# A nanobody against the bacterial UPF0225 protein DCD74_05810

The nanobody covers a surface of the bacterial UPF0225 protein DCD74_05810 built largely from strands and their neighbouring loops. Exposed backbone lies beside aromatic and aliphatic side chains, with acidic residues nearby.

Target sequence: MTTDTCPCGTNHPYATCCGPLNAGTPAADAEALMRSRYSAYVLEDADYLRTSWHPSTRPASLAFEGPVKWLRLKVLAHRRIDDDHAEVDFVARFIERGRHGELRERSRFVREGGRWFYVDGDVG

Starting nanobody: QVQLQESGGGLVQAGGSLRLSCTTSGFISRPYRLSWFRQAPGEEREFVGAIGVTHHLLDYADSVKGRFTISRDNAKNTFYLQMNSLKTEDTAVYYCAARFSKSGSFRGYADYWGQGTQVTVSS

Structure prediction before any mutation:
């Protein structure tokens, strides 16, 4: 059985990296959540993106604007501010209509009820 | 100066379609979000939908989901609201808006607003 490498760039199989998180297992920390959300972008899993989004900032409905092909995620930093607040800096590269682009963000995360949620971020 | 200008409003029969355009100018950087809002007389301004430009995501209010679509043409500095299956309750002034703030919620405040275009849906 071939194992697909996780889109998030850890070089582990999806099934042992982001897969369980995308299926409902709580992320252990904000970086794990952020990687699982990137995998959801690659897999176009809108439901996962919405449910992992903090209710205060969550879109009412969500669709993907195409065509965009996400190529690679690089996590630059992970800072745990306290037990329930964290930030993750990342760069994600993509191709849109034949042009390369980047999304650079310092994302903010909160933990509530034992689960991490994405709140928002500073896009660079 | 950042400017947004709506066009394409007018009178349309219920069940009909209309496409609004928002022409942008003066953008010195990529916006975080491009949005449509609307306001009927005596009511508060209501979110209609948005493009999360940096994240390539679309969001629509439940009241318009499945009937309205947002798109853009970067070559023309224009984004659109395609409104199908219009209802009399869609009658409102429609505003386009842009946010350049690098943080905040997907549906948060906009930094710049157009002047609005009237859409009237008759039965």
């Amino acid at each position: 059985m071939t194992t697909d490498t996780c889109p998030c760039g850890t070089n582990h199989p999806y099934a042992t990296c982001c897969g369980p998180l995308n299926a409902g297992t709580p992320a252990a920390d904000a970086e794990a959540l952020m990687r699982s959300r990137y995998s959801a972008y690659v897999l176009e899993d809108a439901d996962y993106l919405r449910t992992s989004w903090h209710p205060s900032t969550r879109p009412a409905s969500l669709a993907f604007e195409g065509p965009v092909k996400w190529l690679r995620l690089k996590v630059l930093a992970h800072r745990r501010i306290d037990d329930d607040h964290a930030e993750v800096d990342f760069v994600a590269r993509f191709i849109e209509r034949g042009r390369h682009g980047e999304l650079r963000e310092r994302s903010r995360f909160v933990r509530e009820g034992g689960r991490w949620f994405y709140v928002d971020g500073d896009v660079g | 100066q950042v400017q947004l200008q709506e066009s394409g409003g007018g009178l349309v029969q219920a069940g009909g379609s209309l496409r609004l355009s928002c022409t942008t100018s003066g953008f010195i950087s990529r916006p975080y979000r491009l949005s449509w809002f609307r306001q009927a007389p005596g009511e508060e301004r209501e979110f209609v939908g948005a493009i999360g430009v940096t994240h390539h995501l679309l969001d629509y209010a439940d009241s318009v989901k499945g009937r309205f679509t947002i798109s853009r043409d970067n070559a023309k500095n224009t984004f659109y609201l395609q409104m199908n299956s219009l209802k009399t309750e869609d009658t409102a002034v429609y505003y386009c808006a842009a946010r350049f703030s690098k943080s905040g919620s997907f549906r948060g405040y906009a930094d710049y607003w157009g002047q609005g275009t009237q859409v009237t849906v008759s039965s």

All structures and outcomes here are computed, and none has been tested by experiment. Numbering is sequential along each chain and follows no antibody scheme. Each mutant is made from the running best, initially the starting nanobody, and replaces it only by ranking higher.

## The CDR2 histidines and CDR3

Problem: Binder His55, in CDR2, rests against target Leu103 and hydrogen-bonds to target Glu105. Should I expect H55L to boost binding?

Solution: No, expect a decline. The mutant cannot be placed reliably on the target. Leucine cannot donate the hydrogen bond, which probably matters.

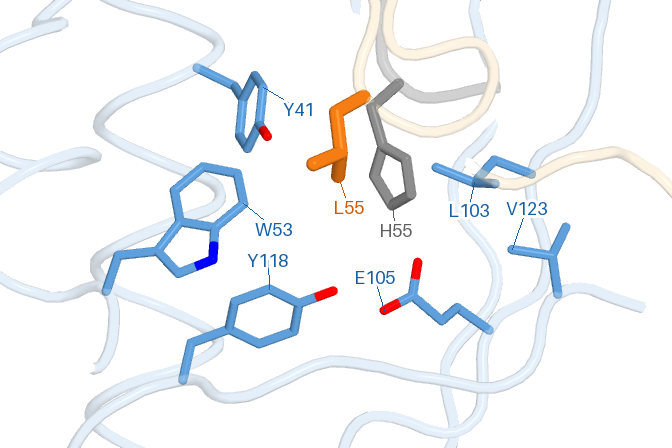
H55L near target Leu103 and Glu105, with the old side chain gray, the new one orange and target residues blue. These views use one predicted model apiece and draw its polar contacts as dashes; some don't hold up in repeat predictions, and the text doesn't count them.

Problem: Binder Phe106, in CDR3, lies against target Pro59. Does F106G make a better or a worse predicted binder?

Solution: A worse one, with no dependable modelled pose. In this design, the ring may help hold the target's loop.

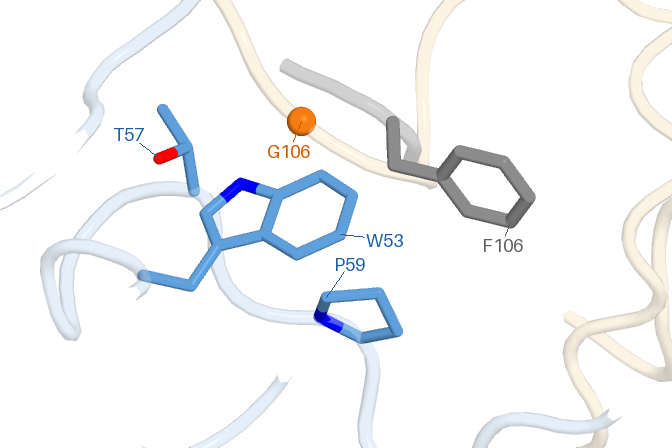
F106G laid onto the earlier design's pose, with target Trp53, Thr57 and Pro59.

Problem: Binder Lys102, in CDR3, touches target Val123 and pairs with its backbone. Is predicted binding enhanced by K102R?

Solution: No, it is predicted to diminish. The charge is preserved, and the uncertain pose leaves the cause unexplained.

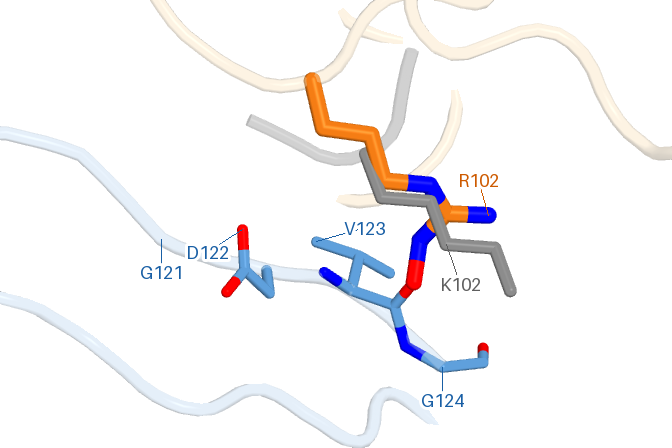
K102R beside target Asp122, Val123 and Gly124.

Problem: Binder Arg107, in CDR3, contacts target Ala60. Should I expect a boost from R107S?

Solution: No, expect about the same binding, so arginine stays. Serine makes no lasting contact, while binder Arg72 gains a salt bridge to target Glu96. The lost contact seems either minor or compensated.

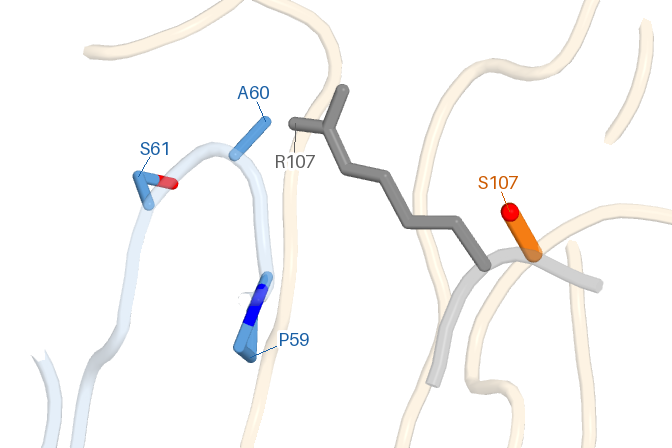
R107S beside target Pro59, Ala60 and Ser61.

Problem: Binder His55 meets target Leu103 and Glu105. Is the nanobody predicted to be better or worse with H55V?

Solution: Far worse, and its placement is uncertain. Like leucine, valine forfeits the hydrogen bond, and its shorter, branched side chain may also fill the site poorly.

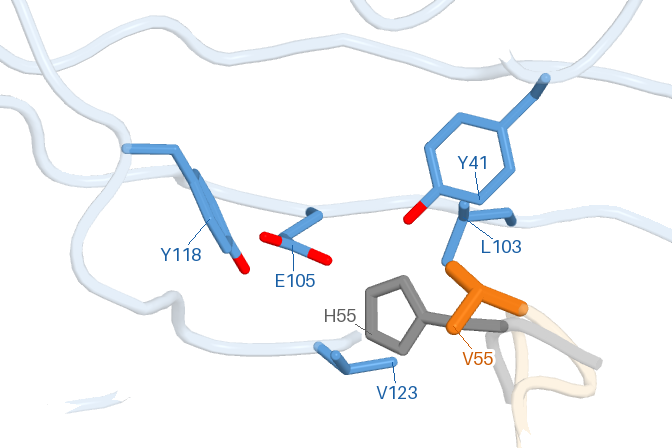
H55V among target Tyr41, Leu103 and Glu105.

Problem: The ring of binder Phe106 sits on target Pro59. Does F106Y enhance modelled binding?

Solution: No, modelled binding diminishes, and no clear pose emerges. The added hydroxyl may disturb how the ring sits.

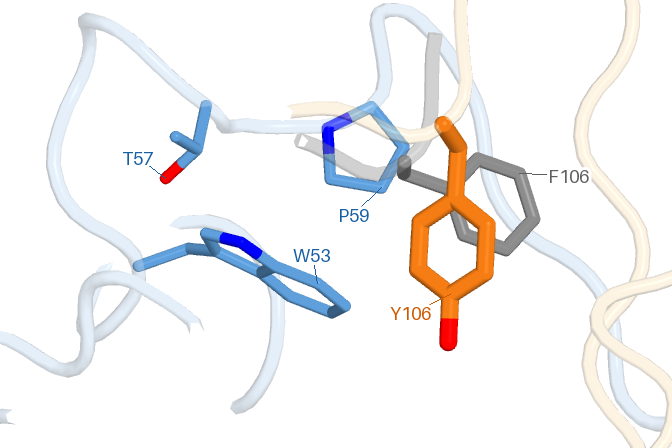
F106Y near target Trp53, Thr57 and Pro59.

Problem: Binder Ser105, in CDR3, touches target Thr57. Should I expect S105D to strengthen binding?

Solution: No, expect it to weaken. The pose is unreliable, but a charge may be costly to bury against this loop.

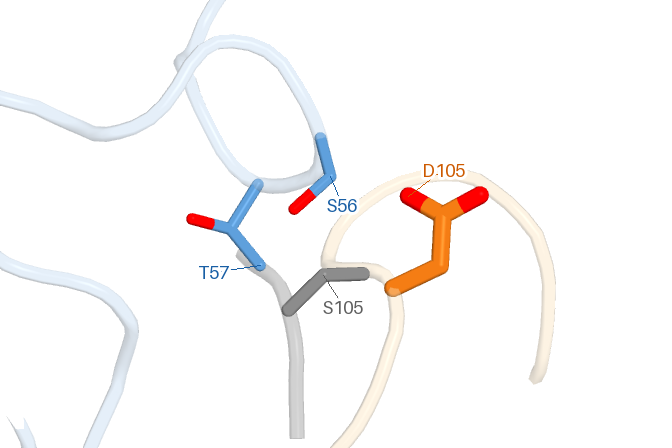
S105D overlaid on the earlier design's pose, with target Ser56 and Thr57.

Problem: F106I puts an aliphatic side chain where binder Phe106 meets target Pro59. Is the predicted binder better or worse?

Solution: Worse, again without a trustworthy pose. Hydrophobicity alone apparently cannot replace phenylalanine's shape in this design.

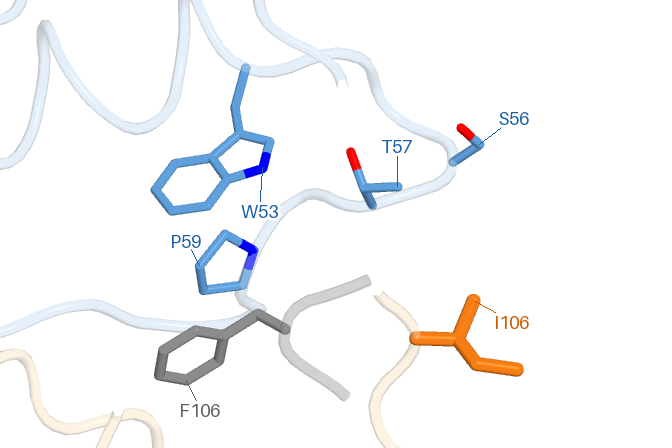
F106I overlaid on the earlier design's pose, with target Trp53, Thr57 and Pro59.

Problem: Binder His56, in CDR2, hydrogen-bonds to target Glu65 through backbone and side chain, and nestles against target Val68, Trp70 and Phe94. Is predicted binding enhanced by H56R?

Solution: No, it is predicted to fall, and the pose is unresolved. Arginine could complement the glutamate, but probably fits the hydrophobic neighbours less well than a compact ring.

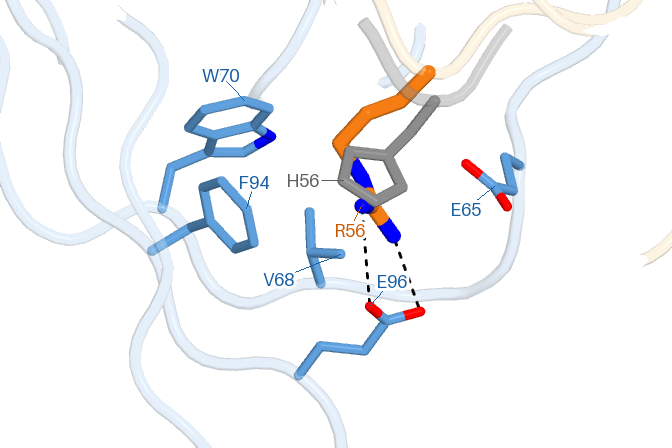
H56R among target Glu65, Val68, Trp70 and Phe94.

## CDR2 and the target's strand edge

Problem: Binder Gly52 has no persistent contact with the target. Should I expect G52F to boost binding?

Solution: Yes, a boost is predicted, and this mutant becomes the running best. The new ring lies against target Trp53 and Pro59, plausibly covering exposed hydrophobic surface. Meanwhile, binder Phe106 leaves target Pro59, and binder Lys102 stops packing against target Val123.

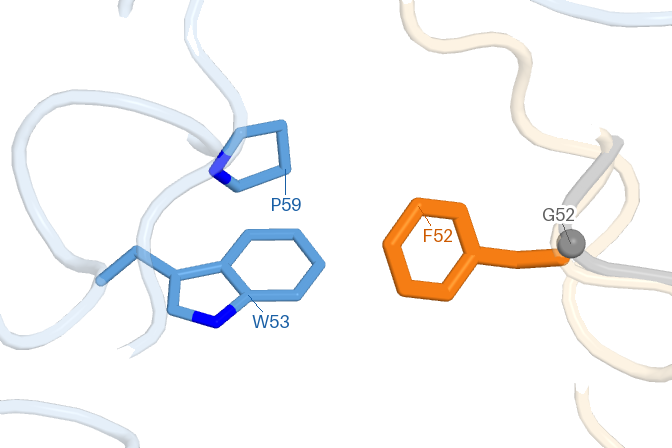
G52F beside target Trp53 and Pro59.

Problem: Binder Leu58 pairs with the backbone of target Ala63 and lies across that residue and target Glu65. Does L58E make a better or a worse predicted binder?

Solution: Neither; it stays comparable, and leucine is kept. The backbone pairing survives, but the glutamate sits near the like charge of target Glu65 and the pose shifts. Binder His56 loses its side-chain bond to that residue, and binder Arg107 leaves target Ala60. New contacts may compensate: binder Tyr32 reaches target Tyr118 and Asp120, and binder Ser101 bonds to the backbone of target Gly121.

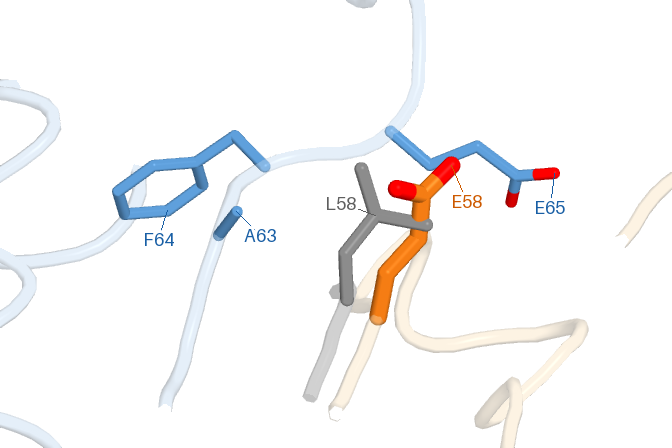
L58E beside target Ala63, Phe64 and Glu65.

Problem: Binder Thr54 leans on target Val123. Does T54A enhance computed binding?

Solution: Yes, computed binding is enhanced, and T54A joins G52F in the running best. Alanine only grazes target Leu103 and Val123, while binder Arg30 gains a hydrogen bond to the backbone of target Gly124. A smaller side chain may let the neighbouring loops settle more comfortably.

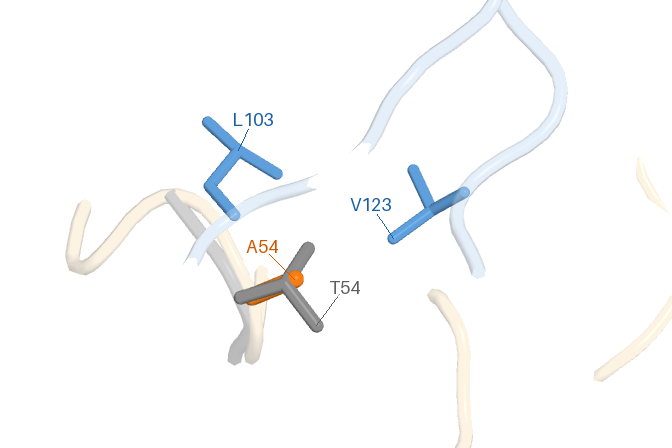
T54A near target Leu103 and Val123.

Problem: Binder Asp59 touches target Pro59 and hydrogen-bonds to the backbone of target Ala60 and Ser61. Should I expect a boost from D59H?

Solution: No, expect a steep decline. Histidine contacts target Pro59 and Ser61 and keeps the bond to Ala60, and binder Tyr32 gains contact with target Val123. The bond to target Ser61 disappears, which probably outweighs the added packing.

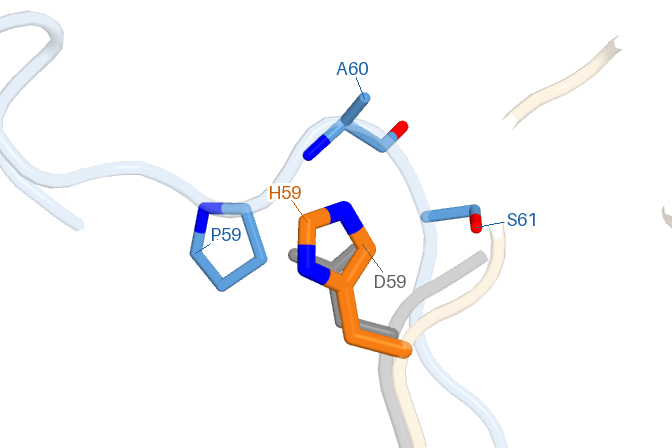
D59H beside target Pro59, Ala60 and Ser61.

Problem: D59Y puts a larger ring where binder Asp59 grips that same target backbone. Is the predicted binder better or worse?

Solution: Far worse. Tyrosine rests on target Pro59 and Ser61 without the hydrogen bonds. New packing of binder Ile51 on target Glu65 and binder His56 on target Trp70 does not rescue it. Both mutants suggest that this backbone needs a small hydrogen-bond acceptor.

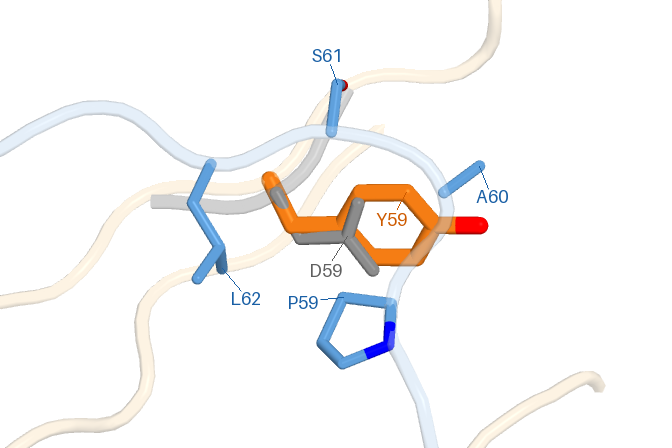
D59Y beside target Pro59, Ala60, Ser61 and Leu62.

Problem: Binder Leu58 spans target Ala63 and Glu65. Is predicted binding enhanced by L58T?

Solution: No, it is predicted to diminish sharply. Threonine keeps the backbone pairing and touches target Glu65, where packing by binder Ile51 replaces that by binder Arg72. It no longer covers target Ala63, but glutamate also gave up that contact without penalty. Threonine's short, branched shape may be the difficulty.

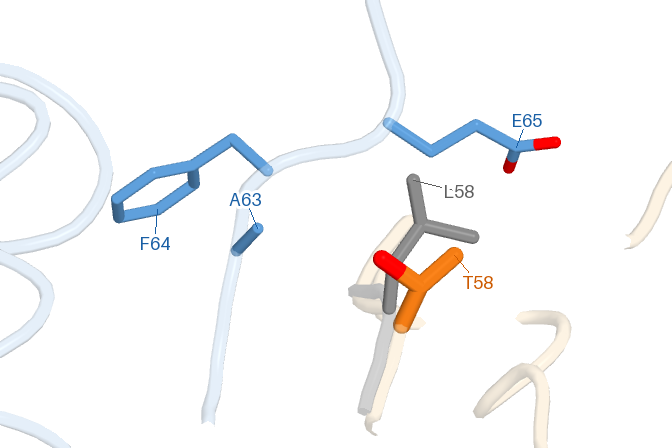
L58T near target Ala63, Phe64 and Glu65.

Problem: L58W enlarges binder Leu58 where it lies over target Ala63 and Glu65. Should I expect stronger binding?

Solution: No, expect a large decline. Tryptophan retains leucine's contacts, while binder Tyr32 and Gly104 gain contacts with target Val123 and Asp120, respectively. Target Glu65 loses its side-chain bond with binder His56 and its packing with binder Arg72. Crowding is possible, though the contacts do not clearly explain so large a drop.

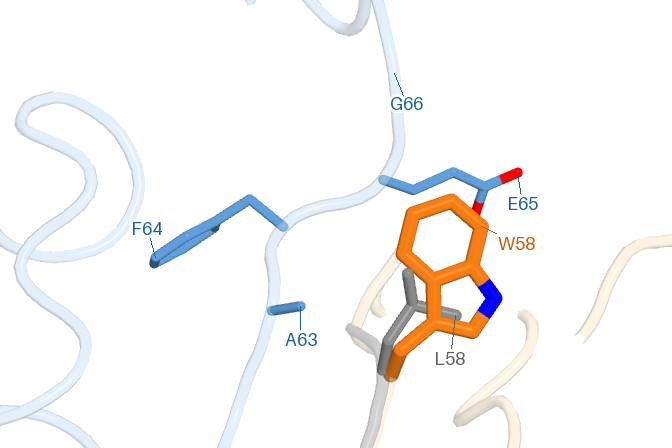
L58W near target Ala63, Glu65 and Gly66.

## CDR3 beside the target's loop

Problem: In the running best, which carries G52F and T54A, binder Phe106 has no stable target contact. Does F106G make a better or a worse predicted binder here?

Solution: A better one, and the mutation is kept. Glycine just brushes target Ser56. Binder Arg30 gains a hydrogen bond to the backbone of target Glu102, and binder Tyr32 bonds to target Tyr118 and rests on target Asp120. Binder Arg72 loses its packing against target Glu65 but still forms a salt bridge with it.

The same mutation ranks worse in the starting nanobody. A likely explanation is that binder Phe52 now covers target Pro59, so removing the idle ring lets CDR1 engage the target more fully.

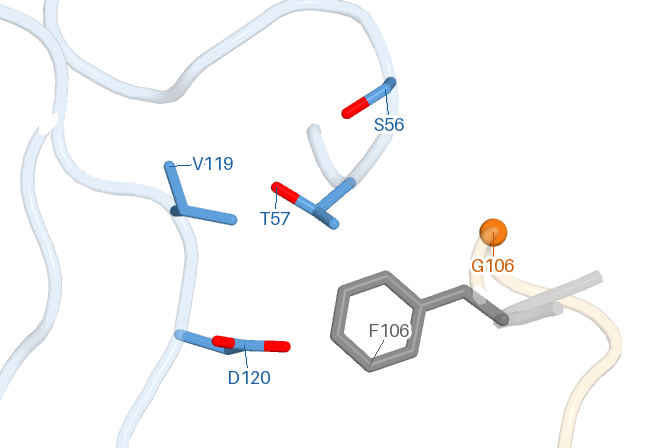
F106G near target Ser56, Thr57, Val119 and Asp120.

## The whole interface

The best design overall carries G52F, T54A and F106G. It ranks far above the start, and its interface is predicted with confidence.

Final nanobody: QVQLQESGGGLVQAGGSLRLSCTTSGFISRPYRLSWFRQAPGEEREFVGAIFVAHHLLDYADSVKGRFTISRDNAKNTFYLQMNSLKTEDTAVYYCAARFSKSGSGRGYADYWGQGTQVTVSS

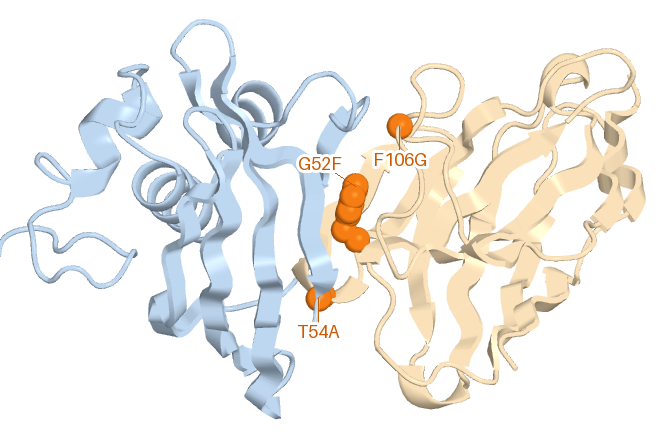
The final complex, with the target pale blue, the binder pale orange and side chains that differ from the start as orange spheres.

The predictions favor an interface carried by CDR2. Binder His56, Leu58 and the adjoining framework Tyr60 pair with the backbone of target Glu65, Ala63 and Ser61, while binder Leu57 sits among target Tyr41, Trp53, Leu62 and Phe64. Binder Arg30 and Tyr32 add hydrogen bonds, and binder Arg72 and Arg99 form salt bridges with target Glu65 and Asp120.

On the binder, the favored side chains are an aromatic ring at 52, a small residue at 54, histidines that both pack and hydrogen-bond at 55 and 56, and aspartate at 59. Leucine suits 58, where glutamate is tolerated. Position 106 depends on its setting: phenylalanine is favored while it covers target Pro59, and glycine once G52F and T54A are present.

The predictions argue against aliphatic replacements at binder position 55, rings at 59, and threonine or tryptophan at 58. At least in the starting nanobody, they also disfavor arginine at 56 or 102 and aspartate at 105.